Student: A lone tyrosine sits at this site on the PUA domain of Mycobacterium tuberculosis glutamate 5-kinase, along with a hydrophobic strand and an arginine-rich stretch.

The target is: TGALTLDAGAVRAVVRQRRSLLAAGITAVSGRFCGGDVVELRAPDAAMVARGVVAYDASELATMVGRSTSELPGELRRP

The starting minibinder, of 82 residues, is: MKIVTVKVEKLDIEDDNGKPSYTVQLAGEEKLSKKDRKEARRIFVNFLRSHEGAVAMIFSKKDIKDLAKTFAKNGFKMEVIQ

Predicted starting complex, target first:
Amino acid sequence: TGALTLDAGAVRAVVRQRRSLLAAGITAVSGRFCGGDVVELRAPDAAMVARGVVAYDASELATMVGRSTSELPGELRRP
Amino acid sequence: MKIVTVKVEKLDIEDDNGKPSYTVQLAGEEKLSKKDRKEARRIFVNFLRSHEGAVAMIFSKKDIKDLAKTFAKNGFKMEVIQ
């Protein structure tokens, strides 16, 4: 199964405010999954705080971790 | 029409307004042809990606209703199981 480790601010944003999770809030991608799968969302101490539905494969997310969308190849940008 | 089944699971968390949160996952894929299963997954993944910049989401009740409308526009009746 898969998991995403989030920074503390992202945990609050996603869980309390039900905002969409952005790549900038992810500190680690664990396991294997495809877009559409349910994964664990973990706090910095590795405790599971929620589960969420991912939009991308694990490998795709791994390339996005720790970057803003403006720094990634134009997959999420307009041409 | 064609029927897509989704499993909706209520999470043990609430947002700041006390509203419930859910996960949604495609289920019952064996009831669809290979072609229709791929199309249903494409529709679902595109729905997830329609939230600008988002890589994951937790569903509200409104999100579930919007997903059902999206499936209906593409020829699928969405049915929910627990």

Tutor: All structures and outcomes here are computed, and only experiments could confirm them. Each round is compared with the reference, the best design so far.

Student: V45, in the binder's helix, rests on target G35. Does V45->N weaken the interaction?

Tutor: No, the predicted interaction is essentially unaffected, and the start remains the reference. Asparagine adds a hydrogen bond to the backbone of target G36, perhaps offset by packing lost elsewhere.

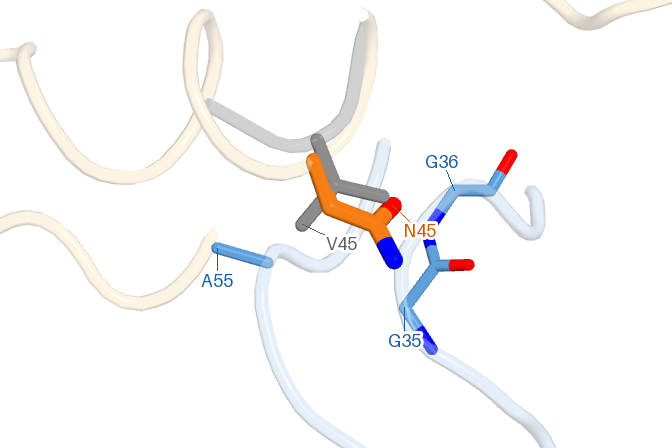
V45->N beside target G35, G36 and A55, with the old side chain gray, the new one orange and target residues blue. Here and below, any dashes link polar atoms that lie close in one sampled model; the text goes by what most predictions agree on, which may be fewer bonds.

Student: A56, in the binder's third strand, pairs backbones with target L21 and touches V54. Is binding worse or better with A56->Y?

Tutor: Worse, by prediction. Tyrosine also reaches target L41 and G52, but its rigid ring may fit poorly there.

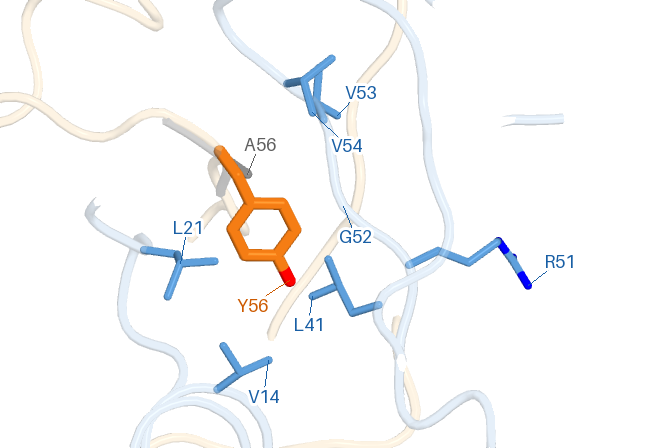
A56->Y among target L21, L41, G52 and V54.

Student: In a binder loop, I13 grazes target V49 and A50, and D15 forms a salt bridge with target R18. Is binding gained or reduced with I13->W and D15->W?

Tutor: Slightly reduced in the model. W13 meets target A50, and W15 lies against target Q17, R18 and R19. That packing may not repay the lost charge pair.

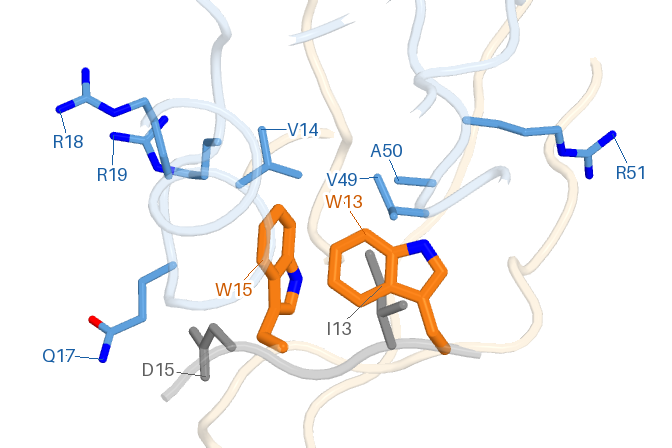
I13->W and D15->W near target Q17, R18, R19 and A50.

Student: Strand residue Q25 touches target V38, and helix residue L48 touches target V53 and A55. Would you expect Q25->R with L48->I to destabilise the complex?

Tutor: No, it is predicted to be stabilised, and this becomes the reference. Both keep their partners, and R25 even approaches the like charge of target R51, so neither substitution's contacts explain the gain.

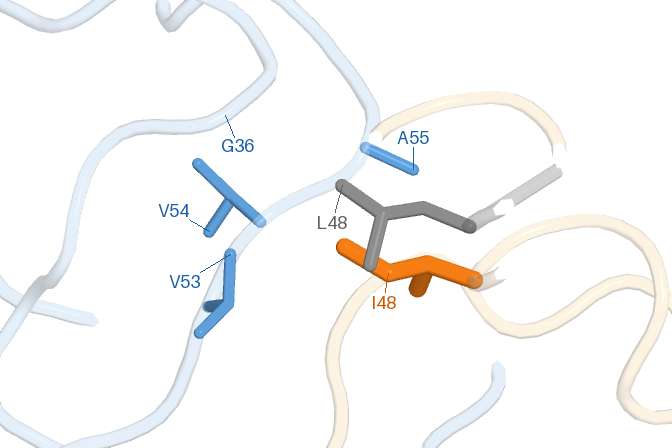
L48->I beside target V53 and A55.

Student: Loop residue E14 skims target V15, while V45 now touches target G35 and A55. Does E14->K with V45->N weaken the interaction?

Tutor: No, it is computed to be much the same, so neither is kept. K14 stays peripheral, and N45 again bonds to the backbone of target G36 without evident benefit.

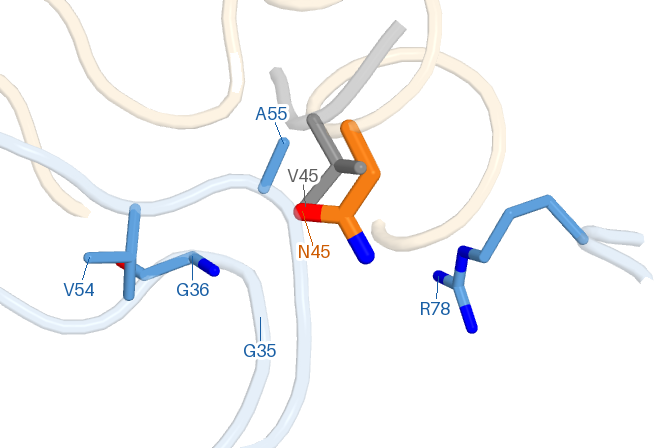
V45->N beside target G35, G36 and A55.

Student: Back at binder A56, against target L21 and V54, is binding worse or better with A56->I?

Tutor: Predicted binding is worse. Isoleucine adds contacts with target L41, G52 and V53, but branching so near the backbone may make the fit awkward.

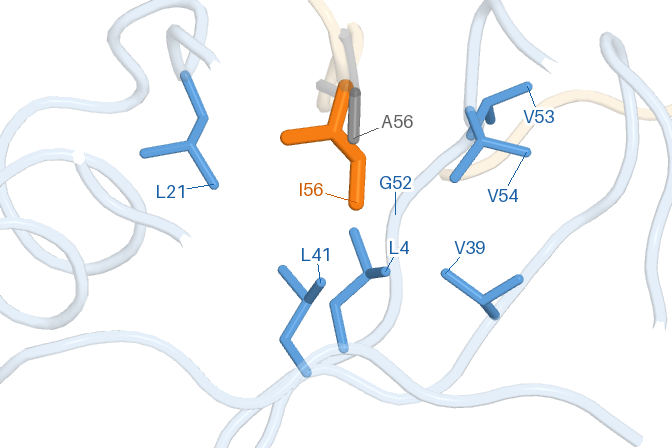
A56->I among target L21, L41, V53 and V54.

Student: Its neighbour M57 pairs backbones with target V53. Is binding gained or reduced with M57->K?

Tutor: Gained, according to the prediction, and K57 joins the reference. Lysine keeps the backbone bond and finds no new partner, so the contacts leave this unexplained.

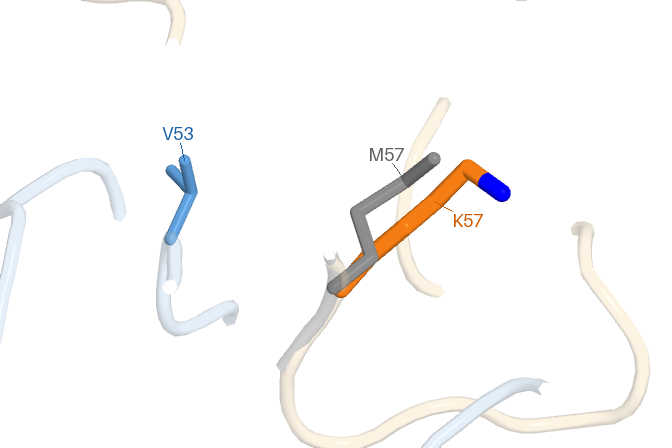
M57->K beside target V53.

Student: Loop residue K19 has a backbone hydrogen bond to target R18. In the helix, F44 touches target G36 and V53, and V45 touches target G35 and A55. Would you expect K19->E, F44->L and V45->N to destabilise the complex?

Tutor: No, the modelled complex is stabilised, and all three are carried forward. E19 keeps its bond, L44 lets go of target V53, and N45 bonds to the backbone of target G36. An acid may suit the nearby target arginines, though this round cannot apportion credit.

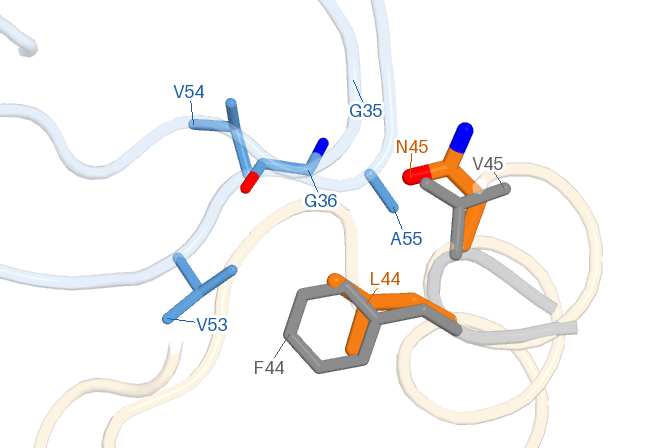
F44->L and V45->N near target G35, G36, V53 and A55.

Student: E19 bonds to target R18, and loop residue E52 brushes target R19, S20 and L22. Does E19->T with E52->S weaken the interaction?

Tutor: No, the prediction hardly moves, and the reference stands. T19 makes its backbone bond to target R19 instead, and S52 stays marginal, suggesting neither acid is essential.

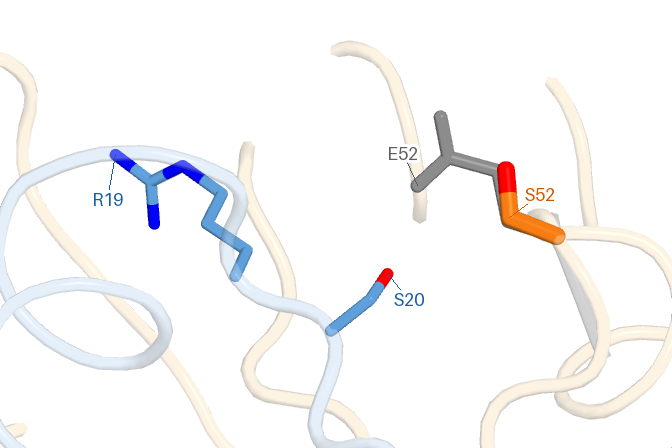
E52->S near target R19 and S20.

Student: D15 pairs with target R18, and helix residue R49 contacts target A55 and Y56. Loop residue V55 nestles among target L21, L22, A23, Y56, L61 and M64. Is binding worse or better with D15->Y, R49->W and V55->S?

Tutor: Far worse, as modelled. Y15 loses the salt bridge, and W49 trades target A55 for R77, R78 and P79. S55 keeps its backbone bonds but packs only against target Y56. Vacating that hydrophobic pocket is a plausible cause, although the substitutions aren't separated.

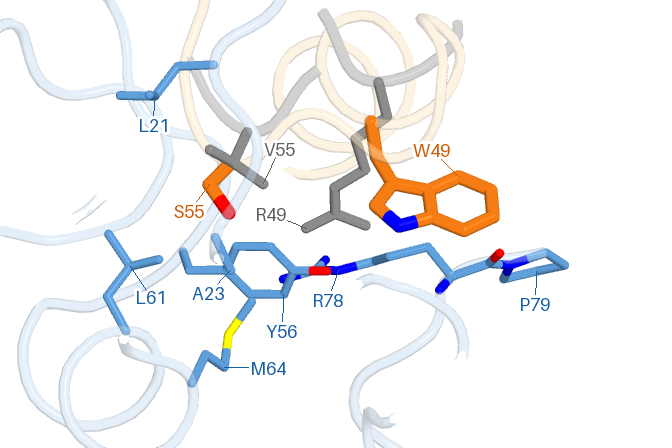
V55->S and R49->W with target L21, Y56, L61, M64 and P79.

Student: Binder A56 still sits against target L21 and V54. Is binding gained or reduced with A56->L?

Tutor: Neither; predicted binding is unchanged, and alanine stays. Leucine additionally reaches target L4, L41, G52 and V53. Shape therefore seems to matter more than size, with leucine perhaps adapting where isoleucine and tyrosine cannot.

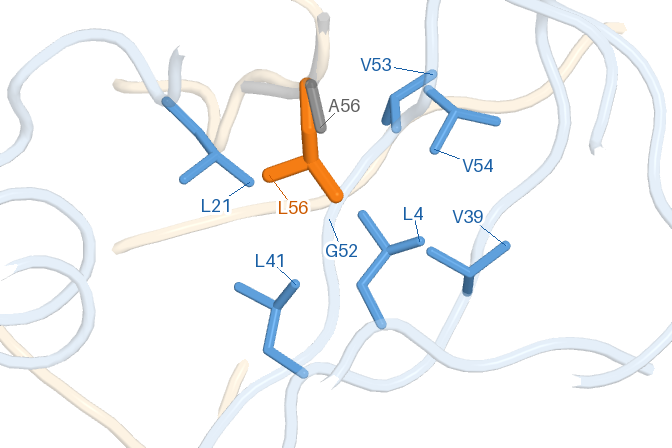
A56->L among target L4, L21, L41 and V54.

Student: T23, in the binder's second strand, lies on target V38, R51, G52 and V53. Would you expect T23->V to destabilise the complex?

Tutor: No, computed stability stays about the same. The similarly shaped valine keeps those contacts, so the hydroxyl appears dispensable.

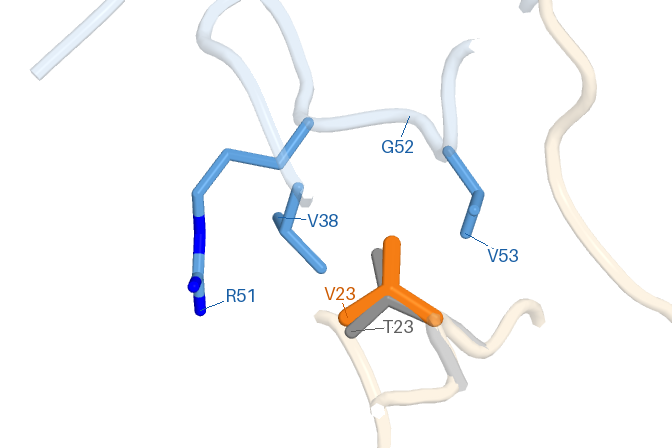
T23->V against target V38, R51, G52 and V53.

Student: N45 touches target G35 and A55 and bonds to G36. Does the reversal N45->V weaken the interaction?

Tutor: Yes, slightly, in the prediction. Valine reaches target R78 but loses the hydrogen bond. That bond may help modestly in this reference, though asparagine shows no advantage in the earlier backgrounds.

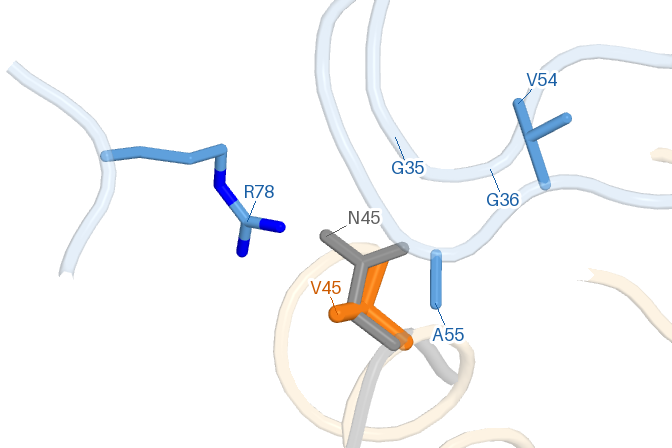
N45->V near target G35, G36, A55 and R78.

Student: Loop residue D16 holds target R16 through a salt bridge and a backbone bond. Is binding worse or better with D16->Y?

Tutor: Neither, by computation, so D16 stays. Tyrosine loses both links and leans on target R16 and Q17. New hydrogen bonds from binder E14 and S21 may compensate.

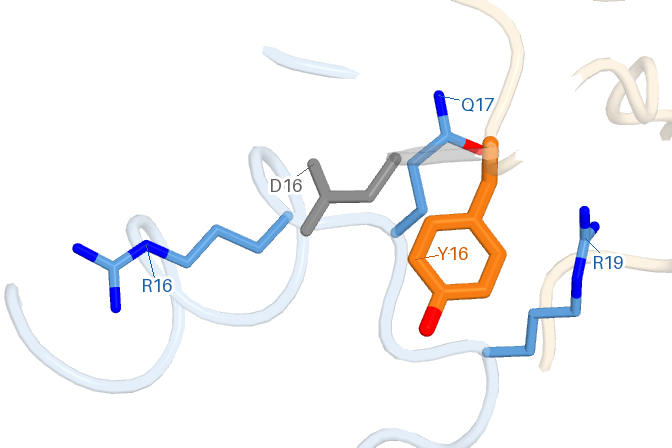
D16->Y near target R16, Q17 and R19, with the old binder laid onto the new pose.

Student: Alongside D16 on target R16, loop residue H51 has a backbone bond to target S20. Is binding gained or reduced with D16->Y plus H51->L?

Tutor: Reduced, the model suggests. Y16 touches target Q17, and both backbone bonds survive. Since D16->Y alone is neutral, suspicion falls on H51->L or the combination, with no clear cause in the contacts.

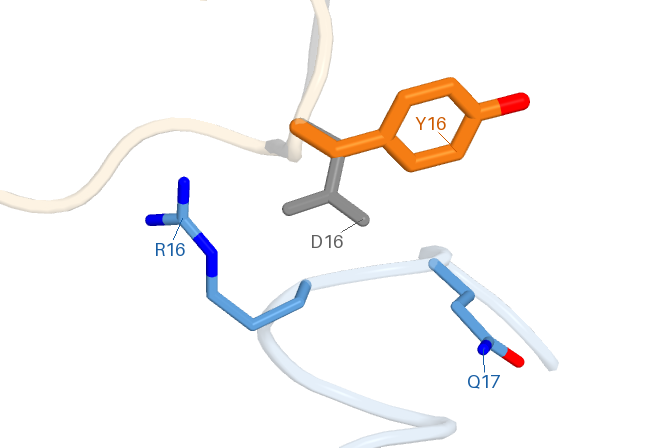
D16->Y beside target R16 and Q17.

Student: E19 bonds to target R18, and E52 only skirts target R19, S20 and L22. Would you expect E19->Y with E52->M to destabilise the complex?

Tutor: No, stability is expected to stay level. Y19 keeps the backbone bond and M52 hardly engages, so these side chains probably matter little.

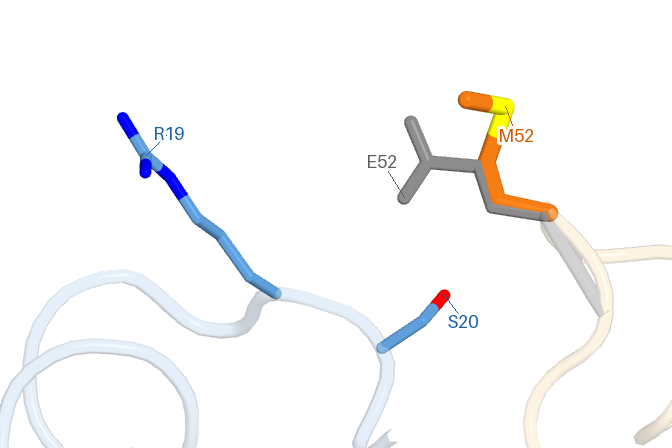
E52->M near target R19 and S20.

Student: E9, in the first strand, forms a salt bridge with target R51, while loop residues H51 and A54 contact target S20. Do E9->Q, H51->L and A54->M weaken the interaction?

Tutor: Yes, they are predicted to weaken it. M54 spreads over target S20, L21 and L22, but Q9 and L51 have no stable partner. The lost polar links may outweigh the added packing.

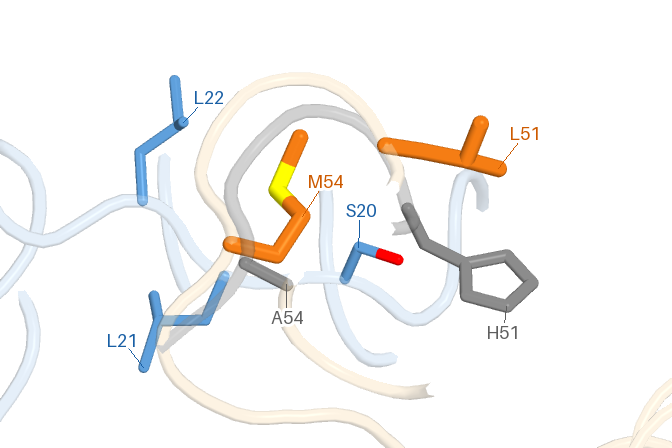
A54->M and H51->L beside target S20, L21 and L22.

Student: E14 grazes target V15, and helix residue R41 bonds to the backbone of target G35 and pairs with D37. Is binding worse or better with E14->Y and R41->K?

Tutor: Neither; modelled binding is about the same. Y14 stays peripheral and K41 loses both links, suggesting they contribute little, as is common for exposed polar contacts.

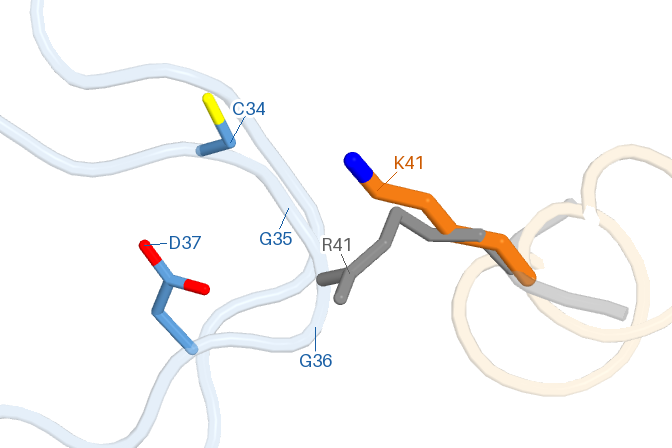
R41->K near target C34, G35 and D37.

Student: Loop residue E29 has no lasting target contact, N45 meets target G35, G36 and A55, and K57 pairs with target V53. Is binding gained or reduced with E29->G, N45->I and K57->L?

Tutor: Slightly reduced, as predicted. G29 remains out of contact, I45 loses the bond to target G36, and L57 adds packing against target R19 and S20. The dip resembles that of N45->V, but any of the three could contribute.

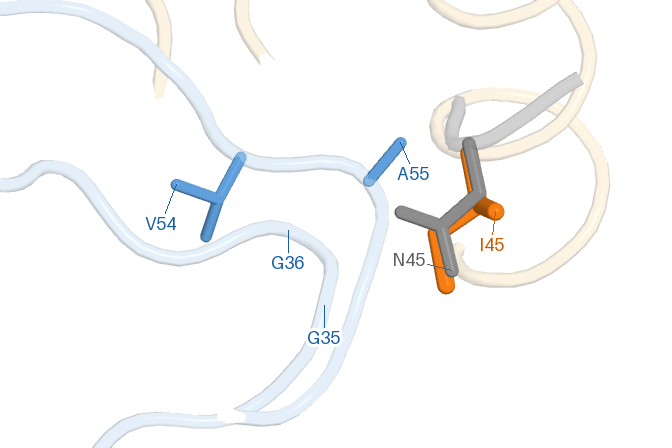
N45->I beside target G35, G36 and A55.

Student: Which design comes out best overall?

Tutor: The reference carrying K19->E, Q25->R, F44->L, V45->N, L48->I and M57->K. It is predicted to bind far better than the start, with a confidently modelled interface.

Its sequence is: MKIVTVKVEKLDIEDDNGEPSYTVRLAGEEKLSKKDRKEARRILNNFIRSHEGAVAKIFSKKDIKDLAKTFAKNGFKMEVIQ

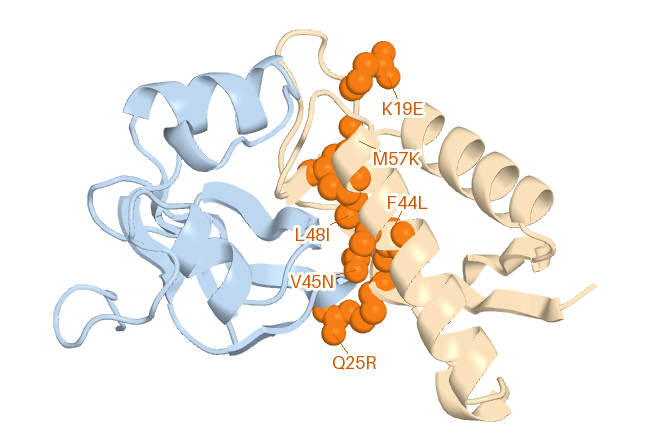
The whole final complex, with the target pale blue, the binder pale orange and side chains that differ from the start as orange spheres.

Student: What does this target want from a binder?

Tutor: The predictions favor backbone pairing from binder positions 55 to 57 onto target L21, V53 and A55, with hydrophobic V55 filling the pocket by target Y56. They favor alanine or leucine at 56 and lysine at 57. Along the binder's helix, they lean toward asparagine at 45 for the backbone of target G36, while I48 and L44 supply nonpolar packing, though neither is tested alone.

Around that core, binder E9, D15 and D16 meet target arginines. D16 appears replaceable, whereas every round removing E9 or D15 loses predicted binding, always with other substitutions present. Binder positions 14, 19, 23, 41 and 52 tolerate the changes tried. The predictions argue against tyrosine or isoleucine at 56 and, from combined substitutions only, against leucine at 51 and a small polar residue at 55.